# Minibinder mutations against a Haloferacales Nudix hydrolase domain-containing protein

Target sequence: MSRPPTLTFAAGGLLHRDDGRLCLVHRPRYGDWSLPKGKLEPGETLVETAVREVREETRCAVDCGGFAGRYEYRVPDDAGTRSGPKGVFLWHMRVADERPFEPDGEVDARRWVTPAEALDRLTYETERALVRRAFELND

Starting binder: MEEYEVEVVKGKKVTVLDGFLSFEVVDIDEKTKDVDVVITLDGHEFKLRLLGEEDSFQVRDNKDNEPVVFRLRR

In silico complex, binder last:
């Protein structure tokens, strides 16, 4: 009997700076550029998770706006454990206070890009598609 | 660990964790036995396809840091 697939969920944000640019973060563990997001903690709603993770990963205080969208994907498991589907939920957020960025082991860079530039920079098609839908971009 | 048995029939819905999480069967492919489901978490929908050979799945909801297991009865 293989292990059952496990659904996990994450929440985060499309963090807007006043100049219209979005915050992307670089994760050294995966060598990727992605939207700031993370897993729920005990006792959190999805919005609470989204706000906490964006604050932690971008070093910004934020004002949370409306729901921006969701995406789903399945991650292959190279360790022999059955891969699980992932659900990600994102909110529009605005920078309330941008603090100096300090790299750590989870996130080592922060970049501000236009939504169009995000389509070139984001590593994963699922996140590019979400940005495309959220900003109604025509490629 | 919470386990729930779910009959795999179109329209079947199970709601757990006081409404925080629900699972609904929306379609079944009669050839492959794959099942299209909608998971609702904290009021947000997540669409998923379960493969025909899968007889269970679990959700790590993180609210209590314990998984919820759904066993599929076909």
């Amino acid at each position: 009997m293989s292990r059952p697939p496990t659904l996990t969920f994450a929440a985060g944000g499309l963090l807007h700076r006043d100049d219209g640019r979005l915050c992307l973060v670089h994760r050294p563990r995966y060598g990727d550029w992605s939207l700031p997001k993370g897993k729920l903690e005990p006792g959190e709603t999805l919005v609470e998770t989204a706000v906490r993770e964006v604050r932690e990963e971008t070093r910004c205080a934020v004002d949370c706006g409306g729901f921006a969208g969701r995406y789903e994907y399945r991650v292959p498991d190279d360790a022999g454990t059955r891969s699980g589907p992932k659900g990600v939920f994102l909110w529009h957020m605005r920078v309330a206070d941008e603090r100096p960025f300090e790299p750590d082991g989870e996130v080592d860079a922060r970049r501000w890009v236009t939504p169009a530039e995000a389509l070139d920079r984001l590593t994963y098609e699922t996140e590019r598609a979400l940005v495309r839908r959220a900003f109604e971009l025509n490629d | 660990m919470e386990e729930y048995e779910v009959e795999v029939v179109k329209g079947k819905k199970v709601t757990v964790l006081d409404g925080f999480l629900s699972f609904e069967v929306v379609d079944i492919d009669e050839k492959t036995k794959d099942v299209d489901v909608v998971i609702t978490l904290d009021g947000h929908e997540f669409k998923l396809r379960l493969l025909g050979e899968e007889d269970s799945f679990q959700v790590r909801d993180n609210k209590d840091n314990e998984p919820v297991v759904f066993r599929l009865r076909r």

Every structure and binding outcome here was computed, with judgments resting on predicted interfaces rather than measurements.

## Step 1

The predicted effect of p.Glu45Asn was neutral. Both binder residues hydrogen-bonded to target Arg70 through their backbone, which probably made the side chain unimportant. The starting design remained the current lead.

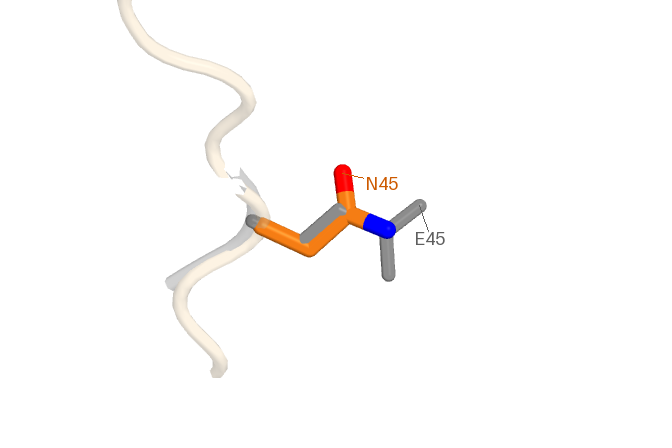
Close-up of p.Glu45Asn, old side chain gray and new orange, with no target residue (blue in other close-ups) near enough to draw. The close-ups each come from a single predicted structure, whose polar contacts are dashed; the discussion ignores those that don't recur across predictions.

## Step 2

Together, p.His44Asn and p.Lys63Gly underperformed in silico and were dropped. Binder His44 had nestled against target Leu46, Phe67, Phe89 and Trp91, while Lys63 only grazed the target. The variant could not be placed reliably. Small, polar asparagine plausibly suited that hydrophobic patch poorly, though it was not tested alone.

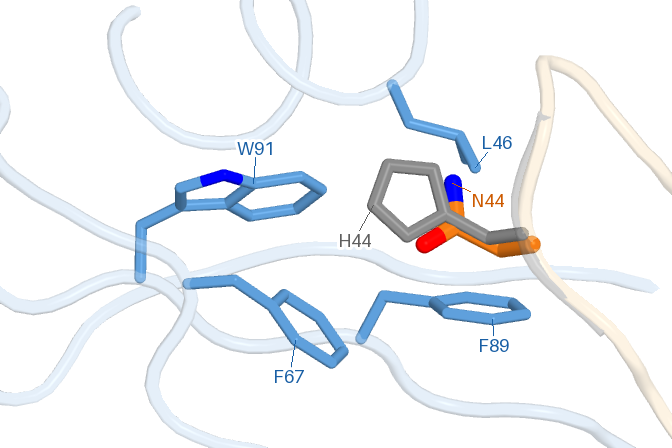
Mutation p.His44Asn with target Leu46, Phe67, Phe89 and Trp91.

## Step 3

Combining p.Phe46His and p.Gln58Val gave a predicted loss, leaving the current lead unchanged. Binder Phe46 had covered a surface including target Leu7 and Phe9, and Gln58 had hydrogen-bonded to Thr6. No dependable bound model emerged. Either a polar ring on a greasy surface or the removal of glutamine could have been responsible.

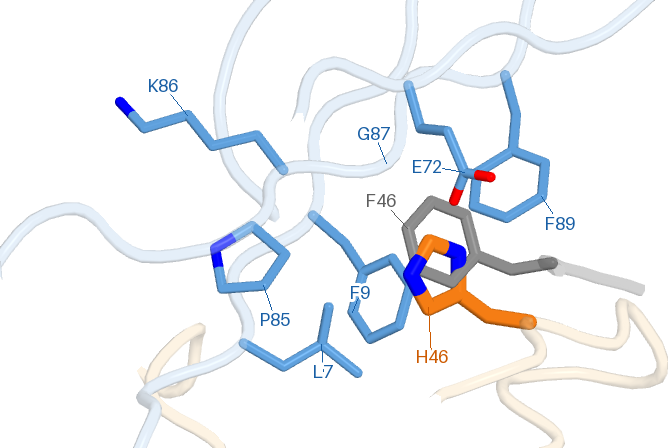
Mutation p.Phe46His with target Leu7, Phe9, Gly87, Phe89 and neighbors.

## Step 4

The pair p.Leu41Lys and p.His44Tyr outperformed the start in silico and became the current lead. Binder Lys41 still touched target Phe9 and Leu46, presumably through its aliphatic stem. Tyr44 kept histidine's partners, and binder Phe46 additionally reached target Phe89. Tyrosine's larger ring may have filled the aromatic patch better, but the two mutations were not separated.

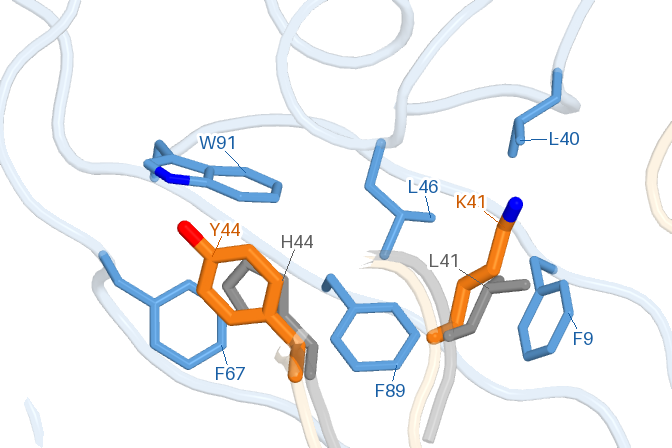
Mutations p.His44Tyr and p.Leu41Lys with target Phe9, Leu46, Phe67, Phe89 and Trp91.

## Step 5

A large predicted loss followed p.Ile39Trp, p.Leu50Glu and p.Gln58Leu, and all were discarded. Binder Ile39 had rested against target Leu7, Leu50 had brushed Arg74, and Gln58 had paired with the Pro5 and Leu7 backbone. The new binding mode was uncertain. Crowding by tryptophan was one possible cause.

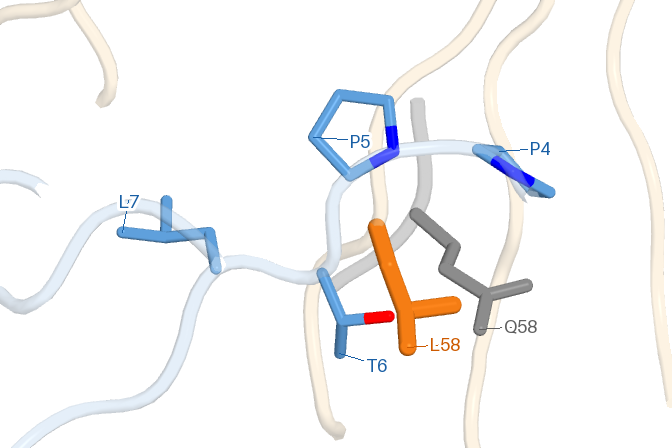
Mutation p.Gln58Leu laid onto the earlier design's pose, with target Pro4, Pro5, Thr6 and Leu7.

## Step 6

On its own, p.Asp42Asn was computed to be unfavorable, so aspartate stayed. Binder Asp42 had hydrogen-bonded to the backbone of target Leu46, in a helix, whereas the variant had no trustworthy docked position. Asparagine is similar in size but uncharged, suggesting that this site preferred a carboxylate, a stronger hydrogen-bond acceptor.

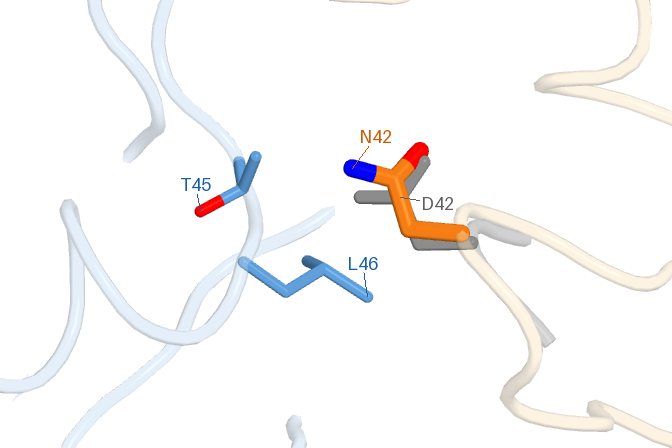
Mutation p.Asp42Asn with target Thr45 and Leu46.

## Step 7

With p.Phe57Leu came a large predicted gain and a new current lead. Binder Phe57 had leaned on target Pro5, while leucine engaged both Pro5 and Leu7. The branched side chain apparently fitted this nonpolar spot better than a flat ring, even though binder Gln58 lost its hydrogen bond to target Thr6.

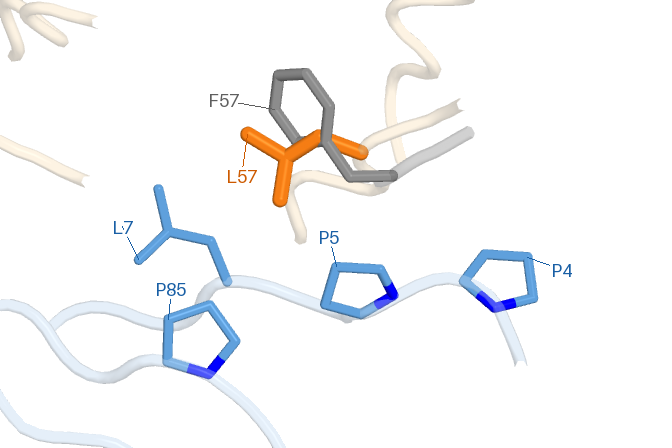
Mutation p.Phe57Leu with target Pro4, Pro5, Leu7 and Pro85.

## Step 8

The variant carrying p.Ile39Leu, p.Asp42Tyr and p.Val59Leu was far inferior by the score and was rejected. The new leucines kept their predecessors' partners. Binder Tyr42 reached target Phe9 and Phe89 but gave up the hydrogen bond to Leu46. Binder Lys41 and Tyr44 also left target Leu46, and Tyr44 left Trp91, so the added ring may have displaced its neighbors.

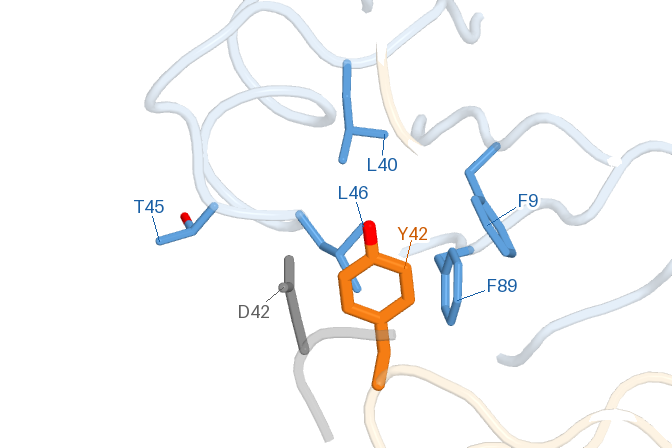
Mutation p.Asp42Tyr with target Phe9, Thr45, Leu46 and Phe89.

## Step 9

For p.Leu50Ile, p.Glu54Val and p.Leu57Met, the predicted effect was strongly negative, and none was kept. Binder position 50 lost only marginal contacts. However, Val54 could not reproduce glutamate's salt bridge to target Arg74, and Met57 merely skimmed Pro5 and Leu7. Binder Arg49 also lost its backbone bond to Arg74, suggesting that this end of the interface had loosened.

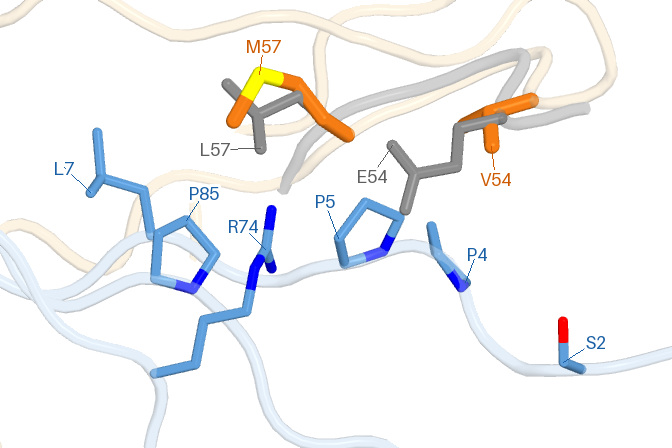
Mutations p.Leu57Met and p.Glu54Val with target Pro5, Leu7, Arg74 and neighbors.

## Step 10

Paired, p.Leu57Asp and p.Gln58Val underperformed badly in silico and were set aside. Binder Leu57 had sat against target Pro5 and Leu7, and Gln58 against Thr6, but the variant yielded no credible complex. Burying a charge on that nonpolar surface would be costly, although valine may have contributed too.

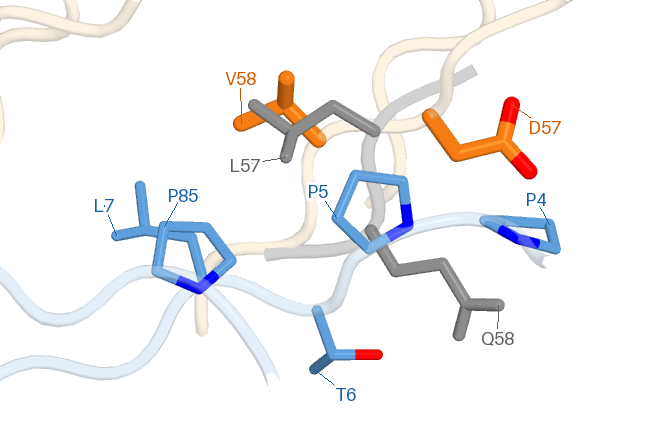
Mutations p.Leu57Asp and p.Gln58Val laid onto the earlier design's pose, with target Pro5, Thr6, Leu7 and neighbors.

## Step 11

The current lead held, as p.Leu48Lys with p.Arg49Leu produced a predicted loss. Binder Lys48 retained leucine's contact with target Pro85 but brought a positive charge close to Arg74. Both the backbone bond from binder position 49 and the Glu54 salt bridge to that arginine disappeared, and binder Leu57 left target Leu7. Charge repulsion was a plausible contributor.

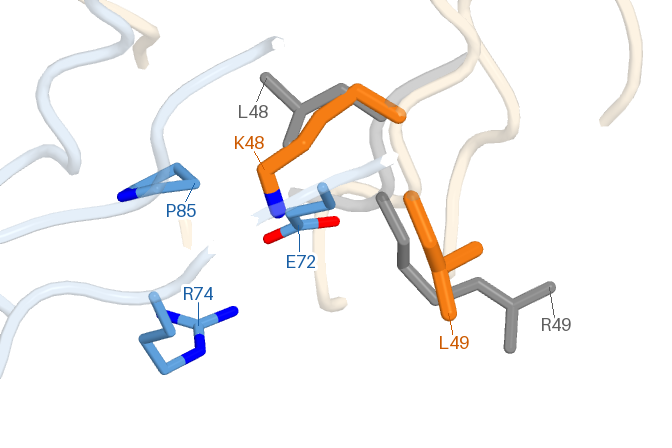
Mutations p.Leu48Lys and p.Arg49Leu with target Glu72, Arg74 and Pro85.

## Step 12

By the score, p.Arg49Lys was about level with the current lead and was not adopted. Lysine preserved both the charge and the backbone hydrogen bond to target Arg74, consistent with an interaction that did not need arginine's guanidinium group.

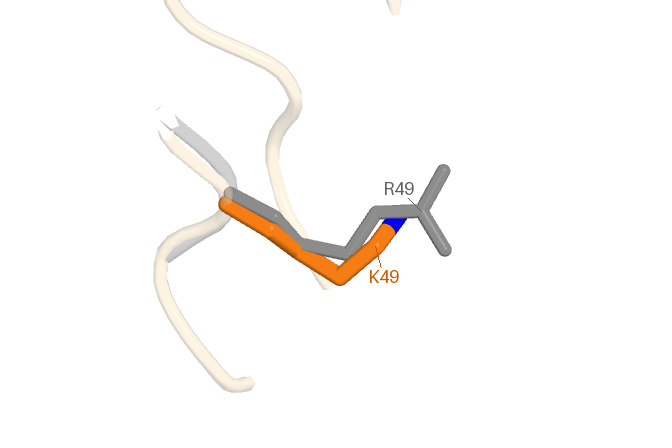
Mutation p.Arg49Lys, with no target residue close enough to show.

## Step 13

Jointly, p.Asp42Ala, p.Lys47Leu and p.Leu48Phe were computed to be unfavorable and went no further. Binder Leu47 gained a backbone bond to target Glu72, and Phe48 spread beyond Pro85 to Leu7, Glu72 and Lys86. However, Ala42 lacked aspartate's hydrogen bond, binder Tyr44 lost target Leu46 and Trp91, and binder Phe46 lost Leu7. The new contacts seemingly could not compensate.

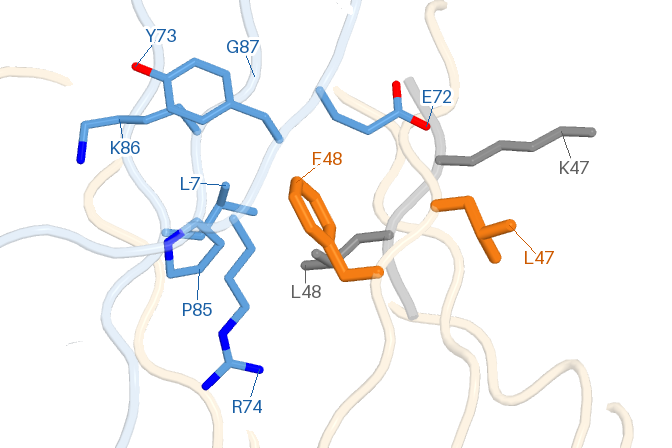
Mutations p.Leu48Phe and p.Lys47Leu with target Leu7, Glu72, Pro85, Lys86 and neighbors.

## Step 14

Introducing p.Lys41Arg and p.Gln58His made little predicted difference, so the current lead stood. Binder Arg41 kept its contacts with target Phe9 and Leu46 and added a hydrogen bond to the Glu44 backbone. His58 maintained the backbone pairing with target Pro5 and Leu7 and also touched Pro4. These additions brought no evident net benefit.

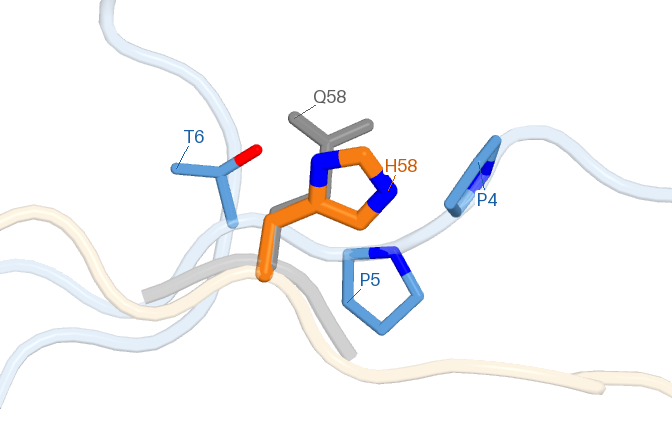
Mutation p.Gln58His with target Pro4, Pro5 and Thr6.

## Step 15

The combination of p.Lys41Leu, p.Phe46Leu and p.Asn62Phe was superior by the score and became the current lead. Binder position 41 returned to leucine, still against target Phe9 and Leu46. Binder Leu46 kept phenylalanine's contacts with target Leu7, Phe9, Gly87 and Phe89 and added Glu72. Phe62 touched target Leu40 and Glu41 more lightly than asparagine had. Better aliphatic packing around target Phe9 was a reasonable explanation, but no single mutation could be credited.

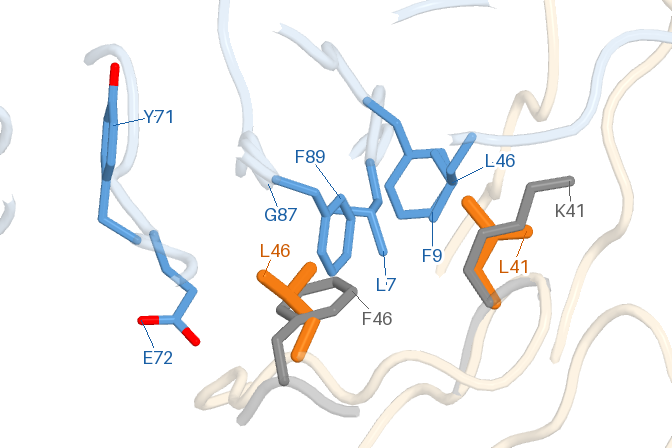
Mutations p.Phe46Leu and p.Lys41Leu with target Leu7, Phe9, Leu46, Glu72 and Phe89.

## Step 16

The mutation p.Arg60Met tied approximately with the current lead in silico and was not retained. Like arginine, methionine lay against target Thr6 and paired with the Leu7 backbone, so the positive charge appeared dispensable.

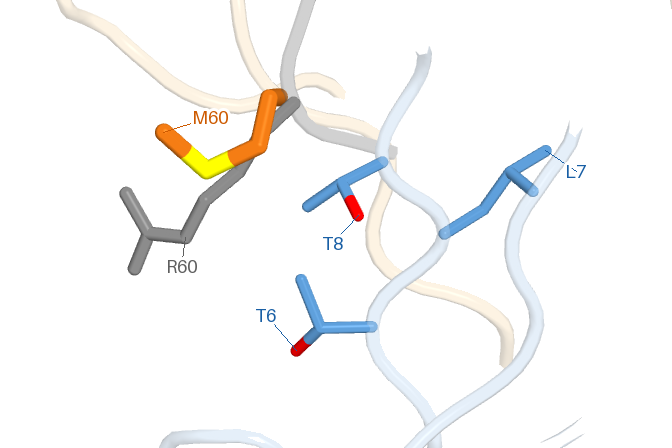
Mutation p.Arg60Met with target Thr6, Leu7 and Thr8.

## Step 17

Making p.Leu51Gly and p.Leu57Ala caused a steep predicted loss, and both leucines stayed. Binder position 51 lost a glancing contact with target Arg74, while Ala57 hardly reached Pro5 and Leu7. Binder Lys47 also lost a backbone bond to target Glu72. Thinner hydrophobic packing or a floppier glycine loop may have outweighed a new salt bridge between binder Asp61 and target Arg82.

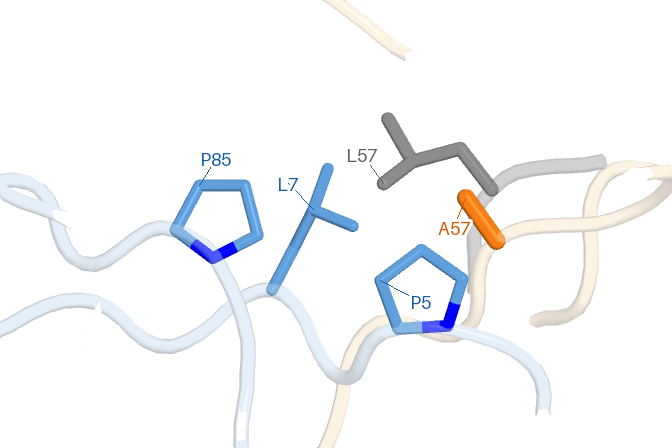
Mutation p.Leu57Ala with target Pro5, Leu7 and Pro85.

## Step 18

The set p.Leu41Ile, p.Glu54Tyr and p.Gln58Thr was inferior by the score and was dropped. Binder Ile41 exchanged target Leu46 for Phe89, Tyr54 forfeited the Arg74 salt bridge, and Thr58 kept its backbone pairing but lost Thr6. Backbone bonds from binder Lys47 and Arg49 vanished too, leaving several possible causes.

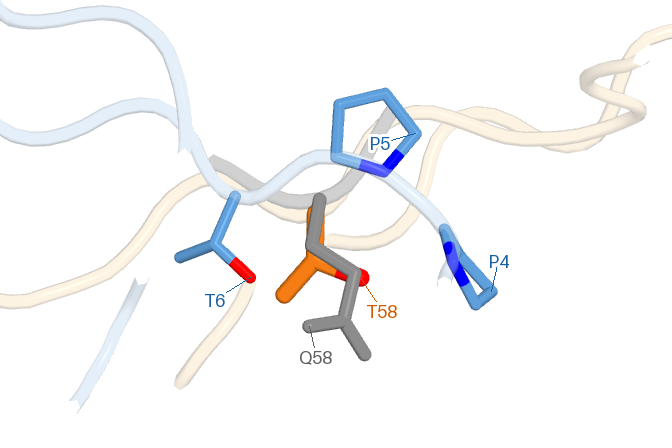
Mutation p.Gln58Thr with target Pro4, Pro5 and Thr6.

## Step 19

The predicted effect of p.Glu53Gln with p.Asp55Glu was negligible, and neither was carried forward. Binder Glu53 had only grazed target Ser2, and neither new loop residue made a lasting contact, which probably explained the indifference.

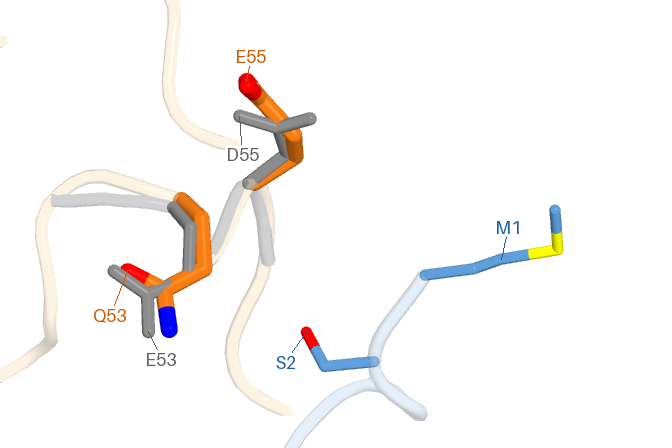
Mutations p.Glu53Gln and p.Asp55Glu with target Met1 and Ser2.

## What the predictions favor

The best design came from step 15 and carried p.His44Tyr, p.Phe46Leu, p.Phe57Leu and p.Asn62Phe. It far outperformed the start in silico, with a confidently modelled interface.

Final binder: MEEYEVEVVKGKKVTVLDGFLSFEVVDIDEKTKDVDVVITLDGYELKLRLLGEEDSLQVRDFKDNEPVVFRLRR

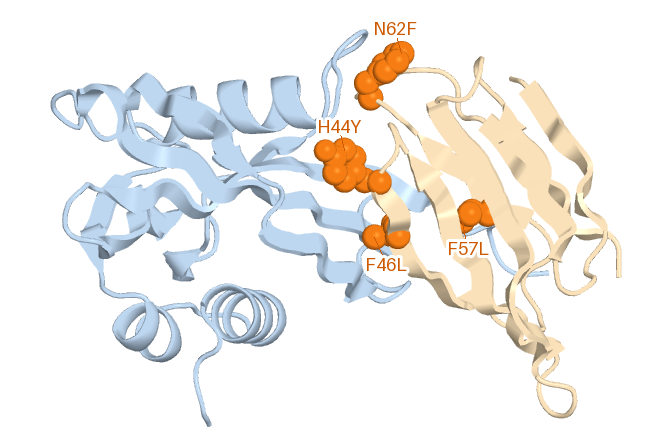
The final complex, target pale blue and binder pale orange, with side chains that differ from the start as orange spheres.

The predictions favored a hydrophobic binder face held by backbone hydrogen bonds on both sides. Binder Ile39, Leu41, Leu46 and Val59 covered target Leu7 and Phe9, and Leu48 met Pro85. Leucine at binder position 57, against target Pro5 and Leu7, gave the clearest single predicted gain. Tyrosine at 44 suited the target's Leu46, Phe67, Phe89 and Trp91 patch, though its contribution was never isolated.

Among polar contacts, the models favored binder Asp42 at the target Leu46 backbone and, less certainly, Glu54 beside Arg74. Binder positions 45, 47, 49, 58 and 60 bonded through their backbones, and Asn45, Lys49, His58 and Met60 appeared tolerated.

The predictions argued most directly against removing the charge of binder Asp42. Evidence from combined mutations also discouraged alanine, aspartate or methionine at 57, asparagine at 44, histidine at 46, tryptophan at 39, and a positive charge at 48 next to target Arg74.